The target was the BTB/POZ domain-containing protein of Ditylenchus destructor, possibly a single domain of it.

Target sequence: MSVNNPTPNSEWIRLNVGGKVFQTRKDTLSRYPDTFLDRLVNGGLPSDKDESGAYLIDADPEHFRTILNYLRRGSVTLDASKVILGDLLREADFFNIEPLVDEILPRTASGMWQLANGWRGR

Starting nanobody, numbered sequentially along the chain: QVQLQESGGGLVQAGGSLRLSCTVSGRLPWTYTLGWFRQAAGKGREFVAAMRWTGGRTYHTDSVKGRFTISKDSAKNTMYLQMNSLKPEDTAVYYCAHTEFFIYAYDESEYDNWGQGTQVTVSS

The predicted pose of the binder on its target:
Amino acid sequence: MSVNNPTPNSEWIRLNVGGKVFQTRKDTLSRYPDTFLDRLVNGGLPSDKDESGAYLIDADPEHFRTILNYLRRGSVTLDASKVILGDLLREADFFNIEPLVDEILPRTASGMWQLANGWRGR
Amino acid sequence: QVQLQESGGGLVQAGGSLRLSCTVSGRLPWTYTLGWFRQAAGKGREFVAAMRWTGGRTYHTDSVKGRFTISKDSAKNTMYLQMNSLKPEDTAVYYCAHTEFFIYAYDESEYDNWGQGTQVTVSS
Repeated sequence: MSVNNPTPNSEWIRLNVGGKVFQTRKDTLSRYPDTFLDRLVNGGLPSDKDESGAYLIDADPEHFRTILNYLRRGSVTLDASKVILGDLLREADFFNIEPLVDEILPRTASGMWQLANGWRGR
Repeated sequence: QVQLQESGGGLVQAGGSLRLSCTVSGRLPWTYTLGWFRQAAGKGREFVAAMRWTGGRTYHTDSVKGRFTISKDSAKNTMYLQMNSLKPEDTAVYYCAHTEFFIYAYDESEYDNWGQGTQVTVSS
């Protein structure tokens, strides 16, 4: 698993996630290879855009801020009193952000069961 | 509307090998996961192994780990299950199935499309 080194040449990208618009740099979206957002902005996926040219993404805007901050910083504070970890886990999996899935999994009840029973990808 | 077709089942002696194929057609979501399940006569369907198509992450249930290997051929939209060191207890109908999420791939209720199944019989 590689961690992307930042590139100096990055444009600003607008994302319309479930009706809410987010803006970030292309380098942020490409930090981890083969995620949904990496493939989207590097031309590996068909894409729809809203009227303003933002990429339309059918995903949960409530948890997307956390997803995006993970891509920005490579870490998140995971506190079950402040975020529904099961919902965040589904979003991290949807976006194919494997290191974030691995970080959330042991902090959820279902994930603790999965790890105790040997559920872990290679 | 993903459509799945298994092939490669058959009769094999204990200790032998088989390779199952699961060919995928139809519209695929970007984030799909394919799983293998099996059902022995008189038993419920149980999880065997799964692969996230993008990135190639895999998981195998403990009873097959080290003996079964998932792989794919992206050009053919085909997942394979290479089954080595087969035992009589591996005898079952093997199904491939589709789900959006890898993290719940062990749970058959998360799957929305199923193939018709292919019989694997391992004689002692």

Every structure and binding effect described here was computed, not measured.

## Candidate 1: positions 30 and 101

Together, W30->R and F101->Y were predicted to be about neutral for binding. In CDR1, W30 had rested against target F36 and L45. Arginine kept F36 and traded L45 for hydrogen bonds to the target backbone at P46 and L56, perhaps an even exchange. In CDR3, tyrosine met the same target residues as phenylalanine, R90 and D93. The starting design remained the incumbent.

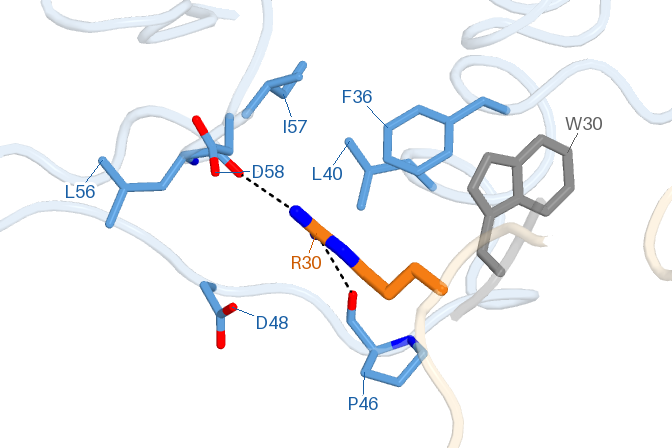
W30->R near target F36, P46 and L56, with the old side chain gray, the new one orange and target residues blue. Only one of the repeated predictions is pictured each time, with dashes for its possible hydrogen bonds; the text follows the consensus of the predictions, so the two can differ.

## Candidate 2: position 106

According to the prediction, Y106->P made the binder better at holding the target. This CDR3 tyrosine had lain against target W113, Q114 and W119, hydrogen-bonding to Q114, whereas proline only grazed the latter two.

The gain probably came from elsewhere, as the binder settled into a new position. Its W30 reached target F94 and F95, its T54 backbone hydrogen-bonded to target N96, and its R57 moved away from the like charge of target R120. Proline restricts a backbone and may have favored this arrangement. The candidate became the incumbent.

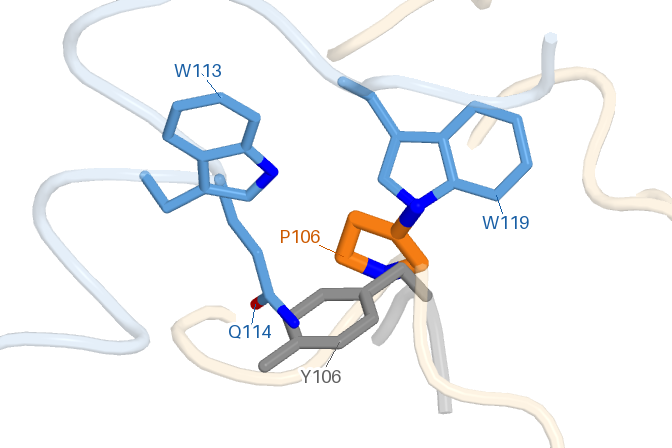
Y106->P beside target W113, Q114 and W119.

## Candidate 3: positions 54, 59 and 100

When T54->D, Y59->I and E100->N entered the incumbent, predicted binding declined sharply. In CDR2, T54 had touched target D34 and bonded to N96. Aspartate lost that bond and, although it formed a salt bridge with target R39, sat near the negative D34. Binder position 59 switched from target L115 to W119, and N100 settled against target F94, which binder W30 lost. Charge repulsion may have contributed, but no substitution was isolated.

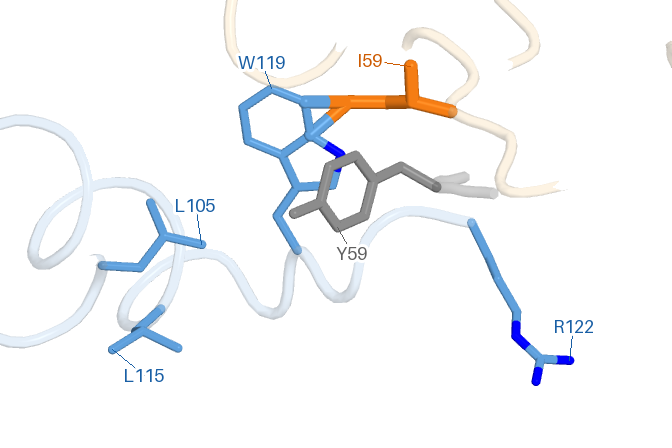
Y59->I with target L115 and W119.

## Candidate 4: positions 31, 54 and 103

T31->N, T54->V and I103->P versus the incumbent gave the incumbent a large predicted advantage. N31 gained a hydrogen bond to target N96, while V54 and binder R52 lost theirs. In CDR3, I103 had nestled against L89, R90 and D93 on a target helix, but proline made no lasting contact. Proline also lacks a backbone NH to donate, making it a plausible, unconfirmed culprit.

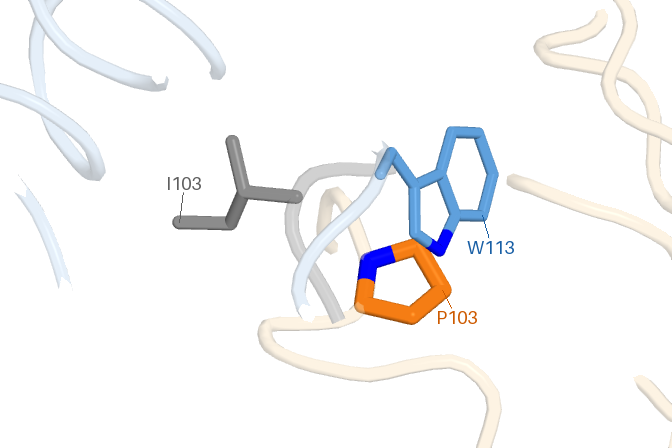
I103->P with target W113, the old binder overlaid on the new pose.

## Candidate 5: positions 52, 54 and 102

With R52->N, T54->I and F102->Y, affinity was expected to fall steeply. In CDR2, R52 had formed a salt bridge with target D93 and hydrogen bonds to its backbone and to N96. The shorter, neutral asparagine only brushed N96. I54 moved to target R39 and L45, while Y102 kept its backbone bond to D93 and added contact with target W119 and G121. Those additions apparently could not replace the arginine's network.

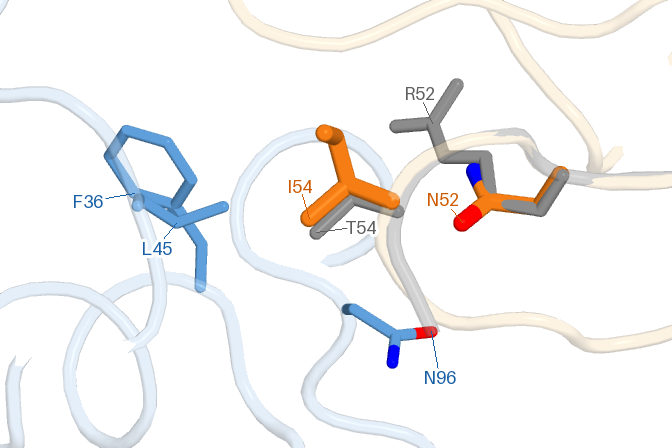
T54->I and R52->N near target F36, L45 and N96, the old binder overlaid on the new pose.

## Candidate 6: position 52

On its own, R52->L was computed to be strongly destabilizing for binding. Leucine has neither a charge nor side-chain hydrogen-bond donors, and the arginine's bonds to target D93 and N96 vanished. The binder shifted, and its T54 lost hold of N96 too. This single substitution suggested that R52 anchored CDR2.

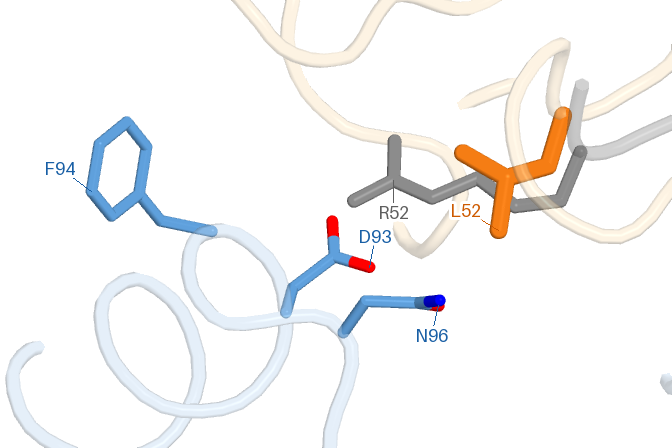
R52->L facing target D93, F94 and N96.

## Candidate 7: position 31

In the model, T31->Q left the binder much worse at holding the target. This CDR1 threonine had only skimmed target F94, and glutamine made similarly faint contact with D93, F94 and N96. Meanwhile the binder moved, and its R52 lost the hydrogen bond to the target's D93 backbone. The longer side chain may have disturbed its neighbors, though such light contacts hardly explain so large a drop.

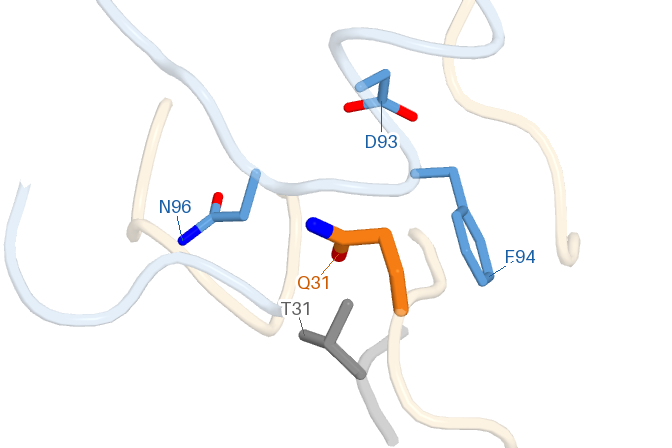
T31->Q near target D93, F94 and N96.

## Candidate 8: position 102

Introducing F102->T lowered predicted binding substantially. In CDR3, F102 had held target D93 through its backbone. Threonine bonded to D93 through its side chain instead, and to target W119 through its backbone. As the binder repositioned, its T54 lost target N96 and its I103 lost target R90. The ring may have helped shape the loop, a role the contacts alone could not establish.

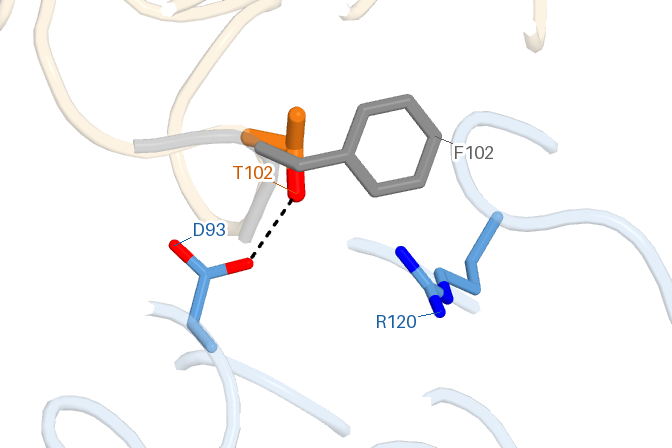
F102->T with target D93 and R120.

## Candidate 9: positions 59, 103 and 104

Set against the incumbent, Y59->L, I103->K and Y104->E came out far behind in predicted binding. Lysine abandoned I103's contacts with target L89, R90 and D93. Glutamate gave up Y104's contact and hydrogen bond with R90, moving to target L105 and Q114, while L59 traded target L115 for W119. Two new charges may have suited this partly hydrophobic surface poorly.

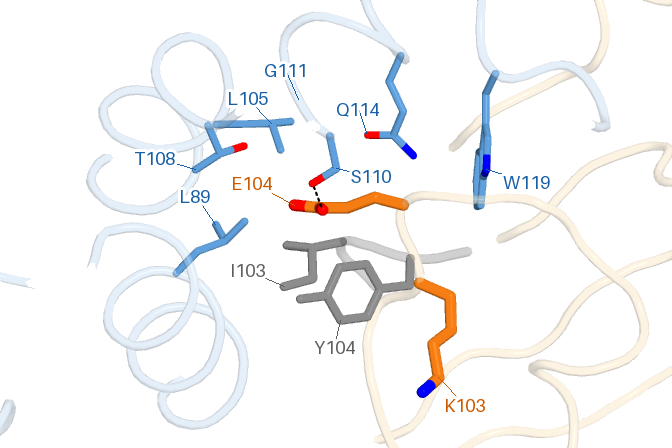
Y104->E and I103->K among target L89, L105 and Q114.

## Candidate 10: positions 54 and 104

Given T54->N and Y104->S, affinity was predicted to decrease greatly. Asparagine lost T54's contact with target D34 and its backbone bond to N96. Serine, probably too short to bridge the gap that tyrosine had spanned to target R90, found no stable partner. Either loss could have mattered.

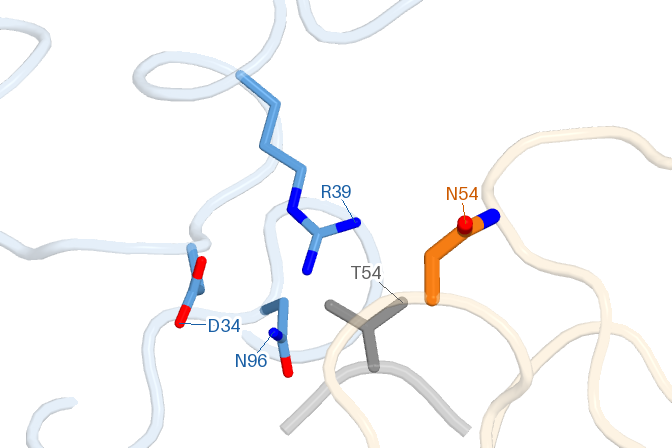
T54->N near target D34, R39 and N96.

## Candidate 11: positions 30, 101 and 102

The combination of W30->Y, F101->Y and F102->R was modelled as severely destabilizing for binding. In the incumbent, W30 lay among target residues including F36, L45 and F94, F101 touched target R90, and F102 bonded to target D93. The candidate could not be placed reliably, so its contacts offered no explanation. F101->Y had been tolerated in candidate 1, hinting at the other two substitutions.

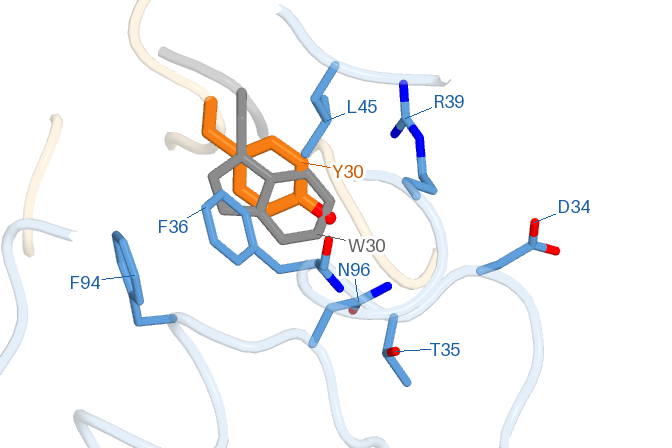
W30->Y with target F36, L45, F94 and N96.

## Candidate 12: positions 54, 57 and 101

By the prediction, T54->L, R57->P and F101->L made the binder far worse at gripping the target. L54 touched target R39 but lost the bond to N96. In CDR2, R57 had lain against target E98 and formed a salt bridge with target D102, which uncharged proline could not do. L101 kept target R90 and added D93. The weakened polar attachment of CDR2 was a plausible cause.

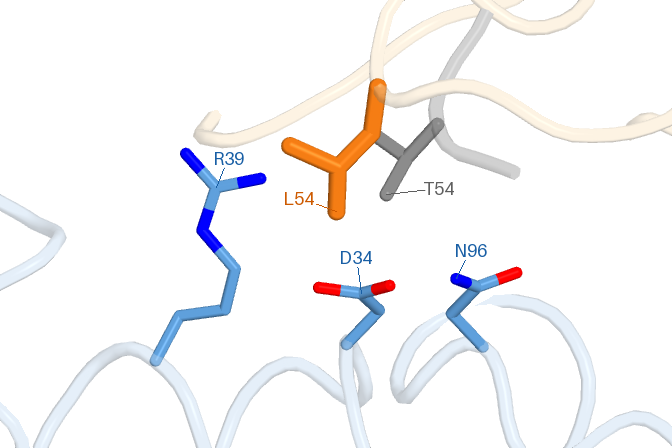
T54->L beside target D34, R39 and N96.

## Candidate 13: positions 30 and 31

Once W30->Q and T31->N were introduced, predicted binding improved. Glutamine gave up most of the tryptophan's broad contact but kept target F36 and hydrogen-bonded to the target backbone at L56, in a strand, and D58. N31 moved against target F36 and F94, taking over W30's bond to the F94 backbone and adding one to N96.

Amide side chains suit exposed backbone groups, and these two appeared to divide the tryptophan's job. T31->N had also been in candidate 4, which fared badly, so its value may depend on its companions. The pair was carried into the new incumbent.

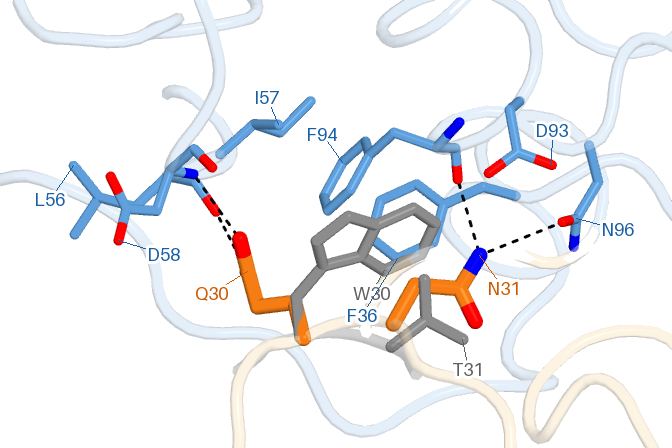
W30->Q and T31->N with target F36, L56, D58, F94 and N96, the old binder overlaid on the new pose.

## Candidate 14: positions 100, 102 and 104

Comparing E100->W, F102->G and Y104->Q with the incumbent, the predicted advantage went to the incumbent. W100 gained contact with target F94, where glutamate had only grazed D93. G102 preserved the backbone bond to target D93, and Q104 lost the tyrosine's faint contact with target L89 and R90. These small differences explained little, although glycine may have loosened CDR3.

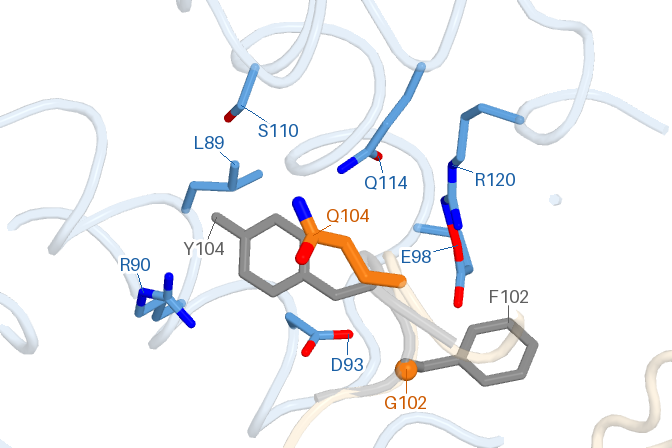
Y104->Q and F102->G near target L89, R90, D93 and Q114.

## Candidate 15: positions 54, 101 and 103

With T54->V, F101->W and I103->V, affinity was expected to increase. V54 lost threonine's side-chain hydrogen bond to target N96 but kept the backbone one, fitting against target F36, R39 and L45. The larger W101 extended from target R90 to L89 and D93. V103 left target L89 and Q114 for V101, L105 and R120, keeping its backbone bond to D93. Binder E100 also gained a salt bridge with target R90.

Better hydrophobic fit probably helped, though no substitution could be credited alone, and V54 had lost the N96 bond in candidate 4. All three joined the incumbent.

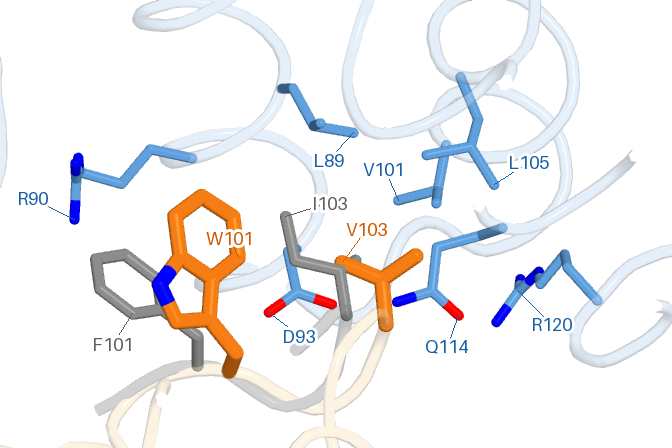
I103->V and F101->W among target L89, R90, D93, V101 and L105.

## Candidate 16: positions 31 and 102

Together, N31->W and F102->R were predicted to destabilize binding heavily. N31 had bonded to target F94 and N96, and F102 to target D93, but no trustworthy arrangement emerged for the candidate. Tryptophan may have been too bulky at position 31. F102->R was also shared with candidate 11, which was likewise impossible to place reliably.

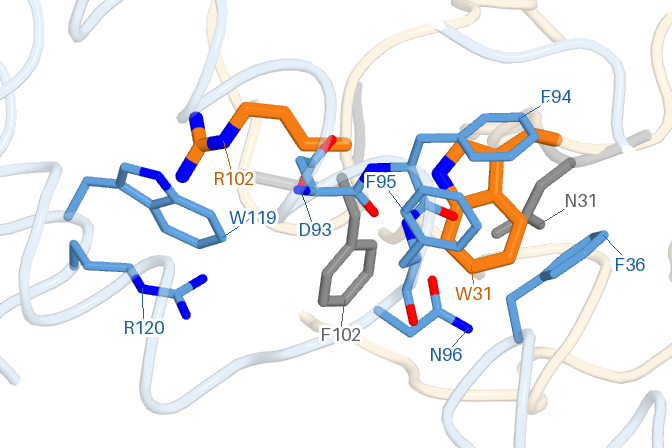
N31->W and F102->R near target D93, F94 and N96, the variant overlaid on the earlier design's pose.

## What the predictions favored

Candidate 15 was the best overall, with a confidently modelled interface and far better predicted binding than the start. It carried W30->Q, T31->N, T54->V, F101->W, I103->V and Y106->P.

Final sequence: QVQLQESGGGLVQAGGSLRLSCTVSGRLPQNYTLGWFRQAAGKGREFVAAMRWVGGRTYHTDSVKGRFTISKDSAKNTMYLQMNSLKPEDTAVYYCAHTEWFVYAPDESEYDNWGQGTQVTVSS

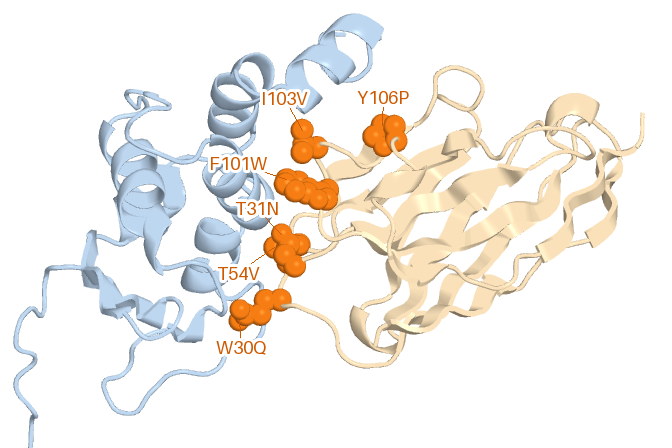
The final complex, with the target pale blue, the binder pale orange and side chains differing from the start as orange spheres.

The predictions favored a binder built around target D93 and N96. Binder R52 engaged both, the backbones of binder residues 102 and 103 held D93, and binder N31 and the backbone of V54 held N96. Around that polar center, they favored glutamine at binder position 30 for the target's exposed backbone, paired with asparagine at 31, and compact valine at 54 against target F36 and L45.

In CDR3, the preferred combination put a large aromatic at 101 over target L89 and R90, a small hydrophobic residue at 103 toward target V101 and L105, tyrosine at 104 and proline at 106. Complementary charges completed the interface, with binder R57, D62 and E100 meeting target E98, R122 and R90, respectively.

The clearest things to avoid, each tested alone, were leucine in place of binder R52, glutamine at 31 and threonine at 102. Every other replacement of R52 or F102 also lowered predicted binding, as did proline at 57, proline or lysine at 103 and any loss of Y104, though these came only in combinations.